Student: A lysine sits among acidic neighbours on a loop of our target, an SKP1 component POZ domain-containing protein from Ochrophyta. What does an antibody need to fit there?

The target sequence: MLHPNLQVSKEGDDFPVDIDVARMSELVKGMLDEDNDDDEDTEIPLPNVKAAVLRKVIEFCQHHKGEPMTEIEKPLKSARMGEVVQKWYADFVNVEQVLLFELILAANYMDIKPLLDLTCATVASMIKGKTPEEIRKNVQYCK

The starting antibody Fv: VH: QVQLQQSGPELEKPGASVKISCKASGYTFTDFWMNWVKQSHGKSLEWIGLINPKKGRASYNQKFRGKATLTVDKSSSTAYMDLLSLTSEDSAVYFCARPDEYHEGFEYWGSGTPVTVSS VL: DIELTQSPAIMSASPGEKVTMTCSASSSGLMIHWYQQKSGTSPKRWIYDTSNLASGVPGRFSGSGSGNSYSLTISSVEAEDDATYYCQQTKILPYTFGSGTKVEIK

Predicted starting complex, target first:
Amino acid sequence: MLHPNLQVSKEGDDFPVDIDVARMSELVKGMLDEDNDDDEDTEIPLPNVKAAVLRKVIEFCQHHKGEPMTEIEKPLKSARMGEVVQKWYADFVNVEQVLLFELILAANYMDIKPLLDLTCATVASMIKGKTPEEIRKNVQYCK
Amino acid sequence: QVQLQQSGPELEKPGASVKISCKASGYTFTDFWMNWVKQSHGKSLEWIGLINPKKGRASYNQKFRGKATLTVDKSSSTAYMDLLSLTSEDSAVYFCARPDEYHEGFEYWGSGTPVTVSS
Amino acid sequence: DIELTQSPAIMSASPGEKVTMTCSASSSGLMIHWYQQKSGTSPKRWIYDTSNLASGVPGRFSGSGSGNSYSLTISSVEAEDDATYYCQQTKILPYTFGSGTKVEIK
Repeated sequence: MLHPNLQVSKEGDDFPVDIDVARMSELVKGMLDEDNDDDEDTEIPLPNVKAAVLRKVIEFCQHHKGEPMTEIEKPLKSARMGEVVQKWYADFVNVEQVLLFELILAANYMDIKPLLDLTCATVASMIKGKTPEEIRKNVQYCK
Repeated sequence: QVQLQQSGPELEKPGASVKISCKASGYTFTDFWMNWVKQSHGKSLEWIGLINPKKGRASYNQKFRGKATLTVDKSSSTAYMDLLSLTSEDSAVYFCARPDEYHEGFEYWGSGTPVTVSS
Repeated sequence: DIELTQSPAIMSASPGEKVTMTCSASSSGLMIHWYQQKSGTSPKRWIYDTSNLASGVPGRFSGSGSGNSYSLTISSVEAEDDATYYCQQTKILPYTFGSGTKVEIK
């Protein structure tokens, strides 16, 4: 029987996540690989990630496990995310700007490359016609 | 105002154990992880571990597994650290520390609990 | 474990001088914070996430850095800046601290 890990948010909320889904995060994967303990459940502290954001991250990782995201080419060939990635992923990032930036921060913190690529591409599609100052302030982790 | 009030200095013999307390006030105790830090005389700070006060589960620096045990009492908003099988290497000042609401470093620190282990 | 190497270990400065201390990390992509500690007291968060000043920190302090190298600068030191400064990373467990830079004001 697989023992799910418990990802613990900034607020202390528990999120049970299947190990194969959790390993999409290189940060969590590193914690799981260093744990030799036979304990029933492994707690993974993620004190930098809000519960609402972690819920979205887990949703992304669960979907990606079943339907991996199309690799995003650089430079972007379209400003329309539905033309860059599958519809589910385009819909996933169609969120309020604050949440989008929180997802960038979480993807960077947890080292989830497909999520970082998706959220950064979404911001890139938004920046056509915007000043570099507006962009630089909010996307320091997108290169 | 957020305050972390630590128990007073301890003087112990090798092989003894001590329990250090950290009473939190001015915020909702279960909303923030509690960290513990060791500072040896004039030396660098060492992170011991952190504890989720809602569930009382701790994660430790491997260096301190078997030496330190972290617990909480939610009803008194108090975090505890037990140090076991004391040696002179355990002589230090021990701090509890709480992160800020965005988890960007340790915003509040306890006053520190000196522990002296005399041979 | 992530190693944070602070340099110099000790420095002296006269009031009005500019001082800079460094924190070199063994890995990139970290969240780096700085603490000020005066003798016999608890550390105080001074700079967080590379460059943000904590509440109440004088404007003469600044932080910078990226990749593996981070700095704390005091543009014009004052007597009250006599303290030890520690860097810390909080991304990869176990969290780790640098060994400190002691600043002595003459």

Tutor: Every structure and binding outcome here comes from prediction rather than experiment. Numbering each chain sequentially, that lysine is target Lys10. Nearby, heavy-chain Trp33 rests against target Val8, Pro45 and Pro47, while heavy-chain Lys54, Lys55 and Arg57 pair with target Asp13, Asp14 and Glu43.

Student: What about heavy-chain tyrosine 102 to tryptophan with light-chain tyrosine 95 to leucine?

Tutor: These CDR-H3 and CDR-L3 tyrosines graze target Lys10 and Pro47, respectively. The mutant underperforms badly in silico, with no reliable pose. Such faint contacts don't explain the loss.

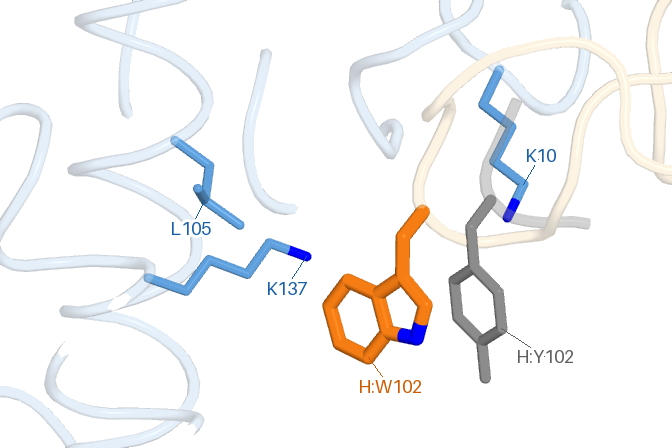
Heavy-chain tyrosine 102 (gray) to tryptophan (orange), with target Lys10 and Leu105 (blue). Only one of the repeated predictions is pictured each time, with dashes for its possible hydrogen bonds; a bond that most other predictions lack is treated as absent in the text.

Student: And heavy-chain tyrosine 102 to phenylalanine with light-chain lysine 91 to arginine?

Tutor: The tyrosine brushes target Lys10; the lysine, in CDR-L3, salt-bridges target Asp111 and hydrogen-bonds the backbone of target Asn108. The pair is predicted to impair binding severely. Placement becomes uncertain, and either mutation could be responsible.

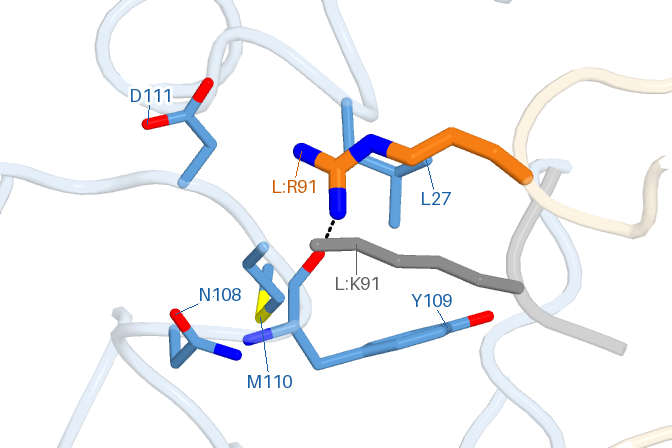
Light-chain lysine 91 to arginine, with target Asn108, Tyr109 and Asp111.

Student: Heavy-chain asparagine 52 to aspartate?

Tutor: This CDR-H2 asparagine lightly touches target Val8 and Gly12. The mutation is expected to reduce affinity sharply. No trustworthy complex forms, perhaps because the acidic stretch around target Gly12 repels the new charge.

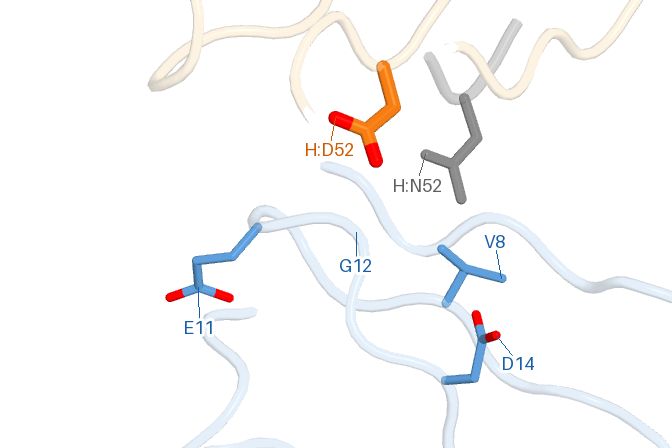
Heavy-chain asparagine 52 to aspartate, with target Val8, Gly12 and Asp14.

Student: Light-chain lysine 91 to methionine?

Tutor: This replaces the partner of target Asn108 and Asp111, and the mutant greatly underperforms in silico. Its pose is unresolved. Methionine has similar reach but no charged amine, so those polar contacts probably matter.

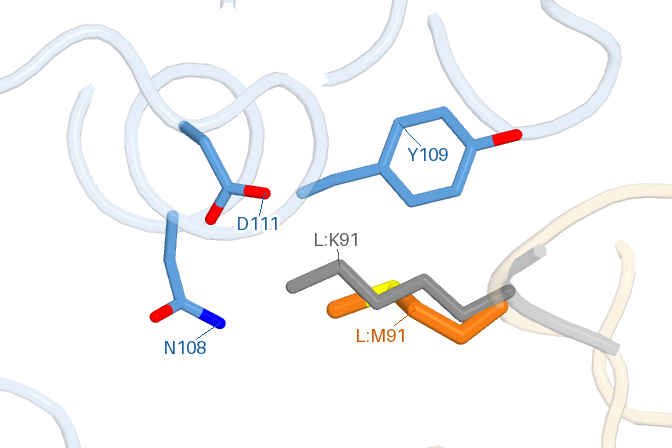
Light-chain lysine 91 to methionine, overlaid on the parent pose, with target Asn108 and Asp111.

Student: How does heavy-chain glutamate 101 to tryptophan fare?

Tutor: This CDR-H3 glutamate hydrogen-bonds target Lys10 through its own backbone. The change is predicted to impair binding heavily, leaving no dependable pose. The bulky ring may displace the loop.

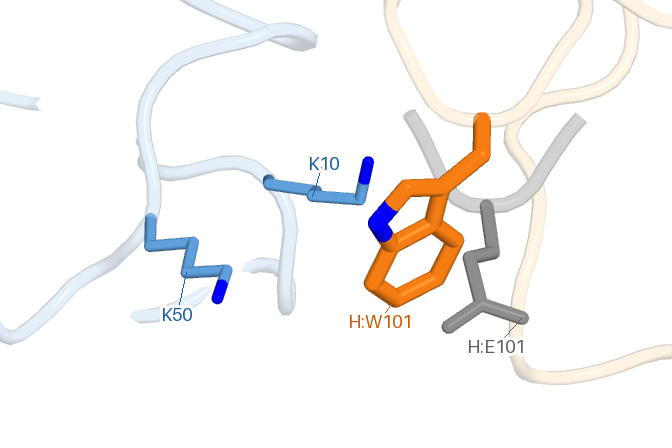
Heavy-chain glutamate 101 to tryptophan, with target Lys10 and Lys50.

Student: Heavy-chain arginine 57 to lysine?

Tutor: The CDR-H2 arginine lies against target Glu43 in a salt bridge. Predicted binding is essentially unchanged, so arginine stays. Lysine keeps both interactions, and heavy-chain Lys55 also reaches that glutamate, suggesting either positive side chain serves.

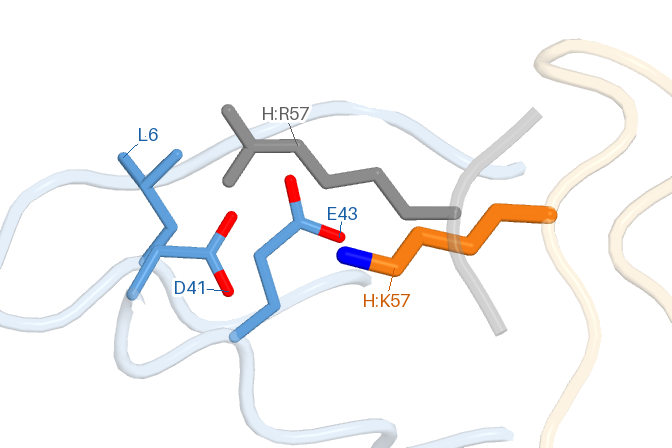
Heavy-chain arginine 57 to lysine, with target Asp41 and Glu43.

Student: Heavy-chain lysine 55 to leucine?

Tutor: This CDR-H2 lysine pairs with target Asp14. Leucine is expected to reduce affinity greatly. The antibody finds no settled position, plausibly because a hydrocarbon cannot replace the salt bridge.

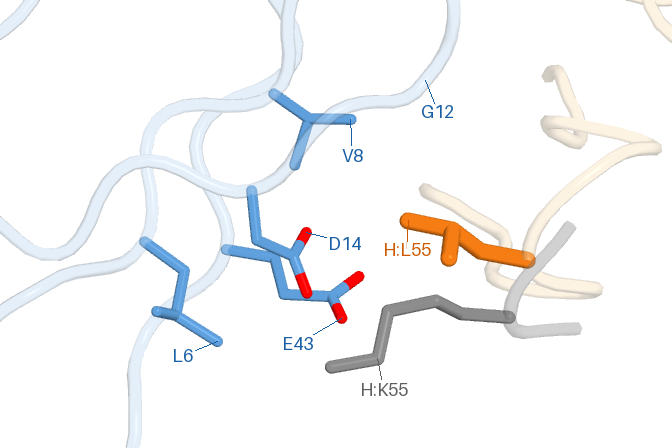
Heavy-chain lysine 55 to leucine, with target Asp14 and Glu43.

Student: Heavy-chain aspartate 31 to threonine?

Tutor: The aspartate, in CDR-H1, skims target Lys10 and Glu11. This mutant outperforms in silico and becomes the parent sequence. Threonine touches both just as lightly, so the benefit may come from removing negative charge near target Glu11.

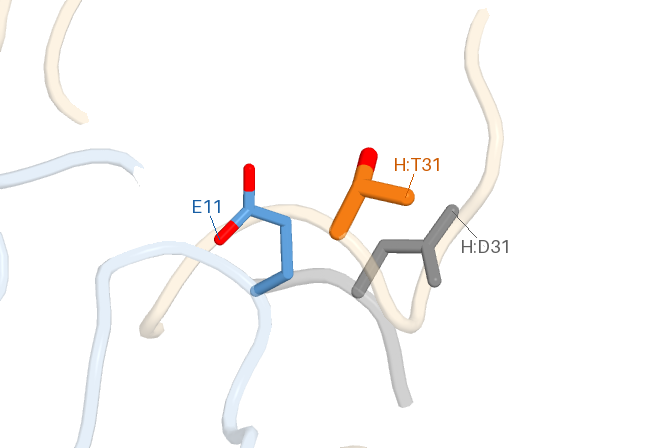
Heavy-chain aspartate 31 to threonine, with target Glu11.

Student: And heavy-chain lysine 55 to phenylalanine?

Tutor: Again this exchanges the partner of target Asp14, and it is predicted to impair binding severely, with no credible pose. An aromatic ring fails like leucine, which points to charge as the requirement.

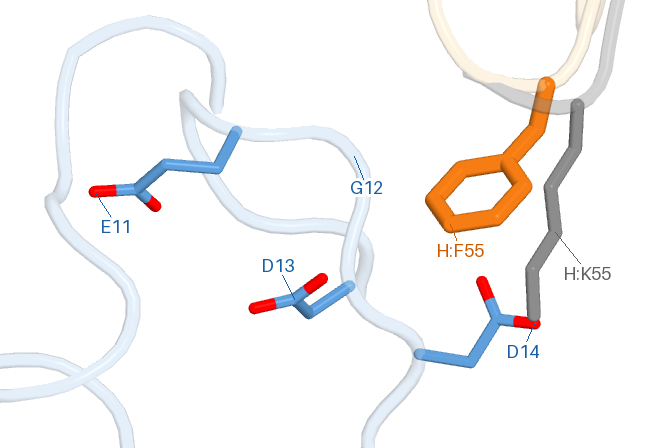
Heavy-chain lysine 55 to phenylalanine, with target Asp13 and Asp14.

Student: What of heavy-chain tryptophan 33 to leucine with heavy-chain tyrosine 102 to phenylalanine?

Tutor: In this parent sequence, the CDR-H1 tryptophan covers target Val8, Lys10, Pro45 and Pro47 and hydrogen-bonds the target backbone at Ser9 and Lys10. The tyrosine grazes target Asn48 and Glu102. In silico, the mutant underperforms by a wide margin and cannot be placed reliably. Leucine lacks the indole's breadth and hydrogen-bond donor, a plausible cause, though neither mutation is tested alone.

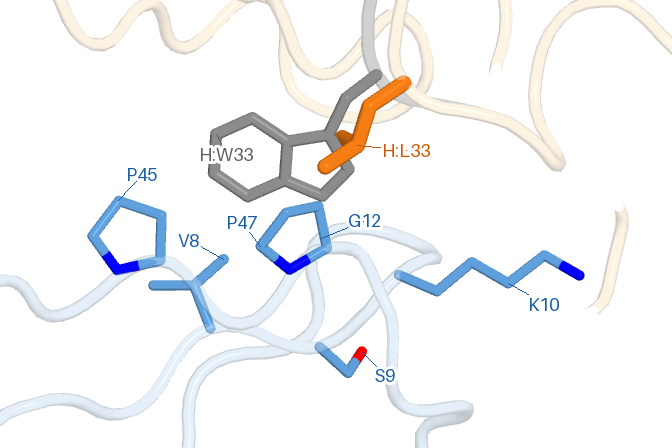
Heavy-chain tryptophan 33 to leucine, with target Val8, Lys10, Pro45 and Pro47.

Student: Heavy-chain tyrosine 102 to aspartate?

Tutor: The tyrosine lightly meets target Asn48 and Glu102. Its replacement is expected to reduce affinity. Aspartate only brushes target Lys10, and light-chain Met31 loses its packing against target Tyr109. An acid may be unwelcome near target Glu102.

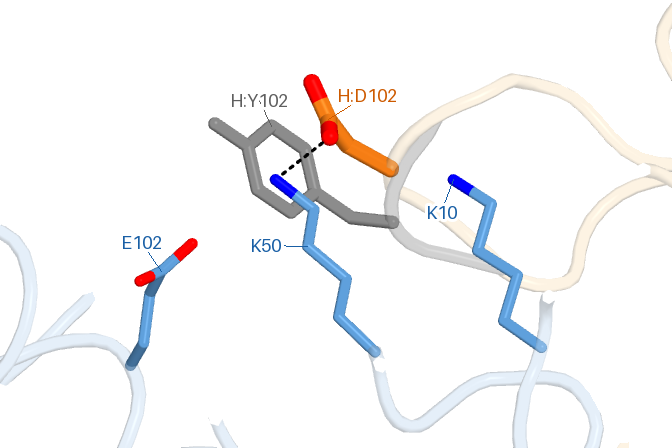
Heavy-chain tyrosine 102 to aspartate, with target Lys10, Lys50 and Glu102.

Student: Heavy-chain phenylalanine 32 to tyrosine with heavy-chain histidine 103 to phenylalanine?

Tutor: The CDR-H1 phenylalanine leans on target Lys10; the CDR-H3 histidine now just reaches target Asn48. Together the mutations are predicted to improve binding, and both join the parent sequence. Heavy-chain Tyr32 keeps its contact, heavy-chain Phe103 packs against target Asn48 and Leu105, and heavy-chain Tyr102 gains target Phe101. Added hydrophobic contact probably outweighs heavy-chain Glu101 approaching the like-charged target Glu102, but neither mutation can take sole credit.

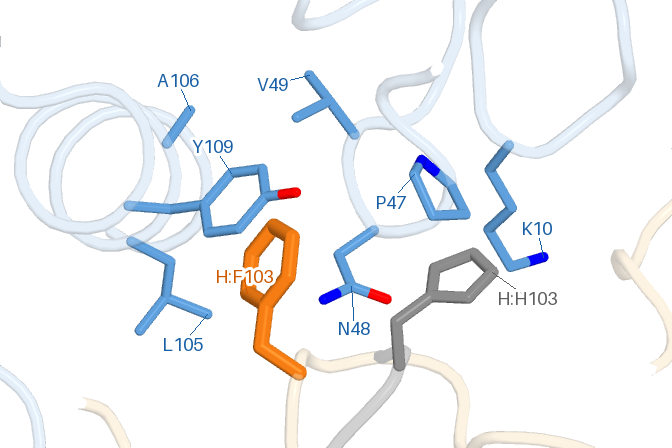
Heavy-chain histidine 103 to phenylalanine, with target Asn48 and Leu105.

Student: Heavy-chain glutamate 104 to glycine?

Tutor: This CDR-H3 glutamate has no consistent target partner. Glycine is expected to enhance affinity and is carried forward. It grazes target Asn48, while light-chain Leu93 regains packing against target Pro45. Shedding charge or bulk may let the loops settle closer.

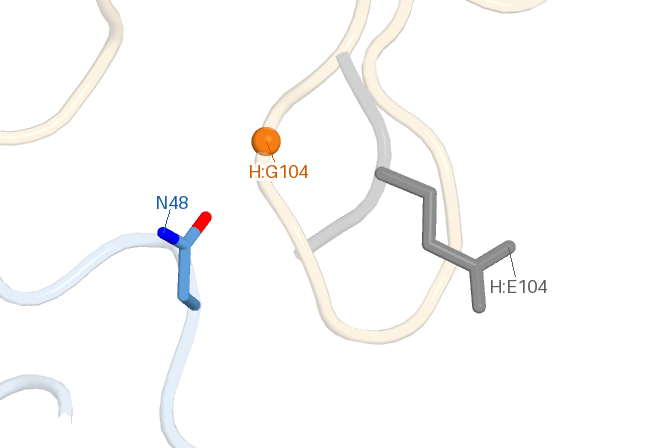
Heavy-chain glutamate 104 to glycine, the old binder overlaid on the new pose, with target Asn48.

Student: Heavy-chain tyrosine 32 to histidine with light-chain threonine 90 to alanine?

Tutor: The tyrosine rests on target Lys10; the CDR-L3 threonine skims target Asn48 and Tyr109. The mutant roughly ties in silico, so the parent sequence stands. Histidine packs against and hydrogen-bonds target Lys10. Heavy-chain Glu101 leaves target Lys50 for a salt bridge and backbone hydrogen bond with target Lys10, while heavy-chain Thr31 loses its backbone bond there. The gains and losses seem to cancel.

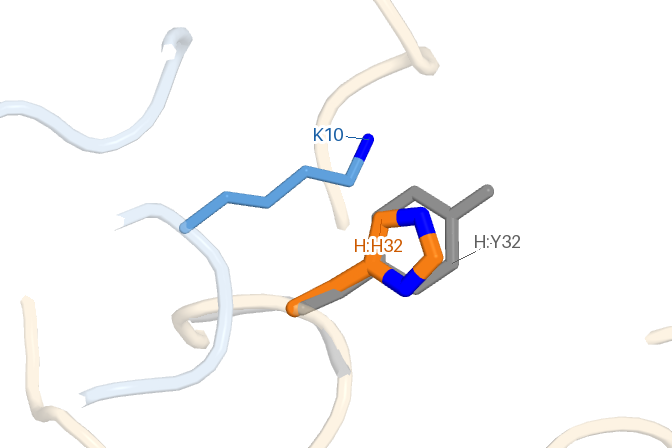
Heavy-chain tyrosine 32 to histidine, with target Lys10.

Student: Heavy-chain tyrosine 102 to threonine with heavy-chain glycine 104 to leucine?

Tutor: The tyrosine now lies across target Phe101, Glu102 and Leu105, hydrogen-bonding the glutamate; the glycine brushes target Asn48. The pair is predicted to impair binding drastically, and no convincing pose emerges. Lost ring packing, crowding by leucine, or both could explain it.

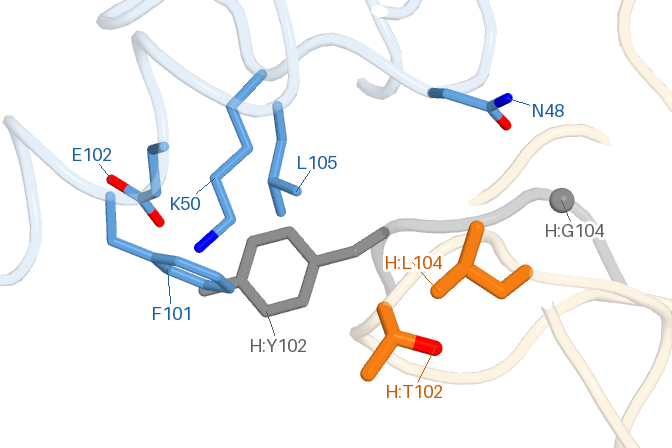
Heavy-chain tyrosine 102 to threonine and glycine 104 to leucine, overlaid on the parent pose, with target Asn48, Phe101, Glu102 and Leu105.

Student: And light-chain threonine 90 to alanine alone?

Tutor: The threonine has glancing contacts with target Asn48 and Tyr109. Expected affinity holds about level, and threonine stays. Alanine still grazes the asparagine, so the hydroxyl apparently contributes little.

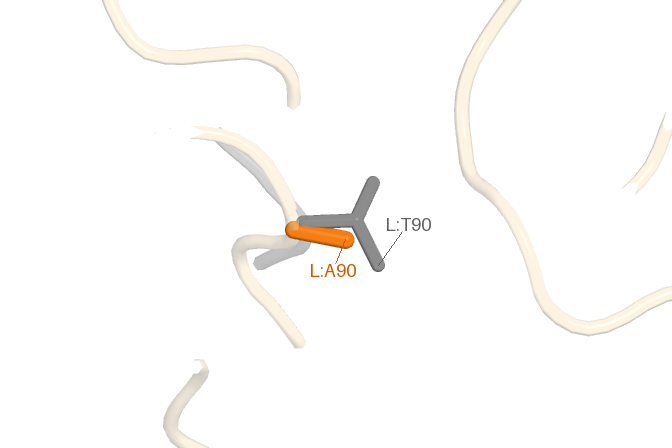
Light-chain threonine 90 to alanine, with no target residue close enough to draw.

Student: Which design comes out best?

Tutor: The one with four heavy-chain mutations: aspartate 31 to threonine, phenylalanine 32 to tyrosine, histidine 103 to phenylalanine and glutamate 104 to glycine. It far outperforms the start in silico, with a confidently predicted interface.

Its sequence: VH: QVQLQQSGPELEKPGASVKISCKASGYTFTTYWMNWVKQSHGKSLEWIGLINPKKGRASYNQKFRGKATLTVDKSSSTAYMDLLSLTSEDSAVYFCARPDEYFGGFEYWGSGTPVTVSS VL: DIELTQSPAIMSASPGEKVTMTCSASSSGLMIHWYQQKSGTSPKRWIYDTSNLASGVPGRFSGSGSGNSYSLTISSVEAEDDATYYCQQTKILPYTFGSGTKVEIK

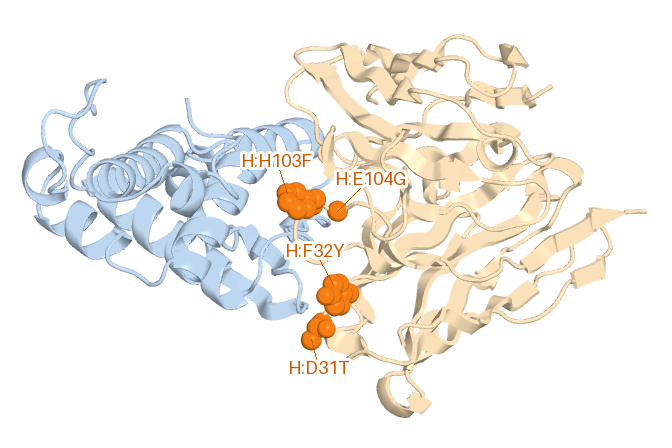
The final complex, target pale blue and antibody pale orange, with mutated side chains as orange spheres.

Student: So what does this target want?

Tutor: The predictions favor positive side chains at heavy-chain 54, 55 and 57, facing target Asp13, Asp14 and Glu43, and lysine at light-chain 91, facing target Asp111. They favor aromatic rings too: heavy-chain Tyr32 and Trp33 around target Lys10, and heavy-chain Tyr102 and Phe103 against target Leu105. Light-chain Met31 and Leu93 add hydrophobic packing on target Tyr109 and Pro45.

Small, neutral residues are preferred at heavy-chain 31 and 104, while heavy-chain Glu101 has a partner in target Lys50. The predictions argue against acids at heavy-chain 52 or 102, tryptophan at heavy-chain 101, and hydrophobic replacements for heavy-chain Lys55 or light-chain Lys91.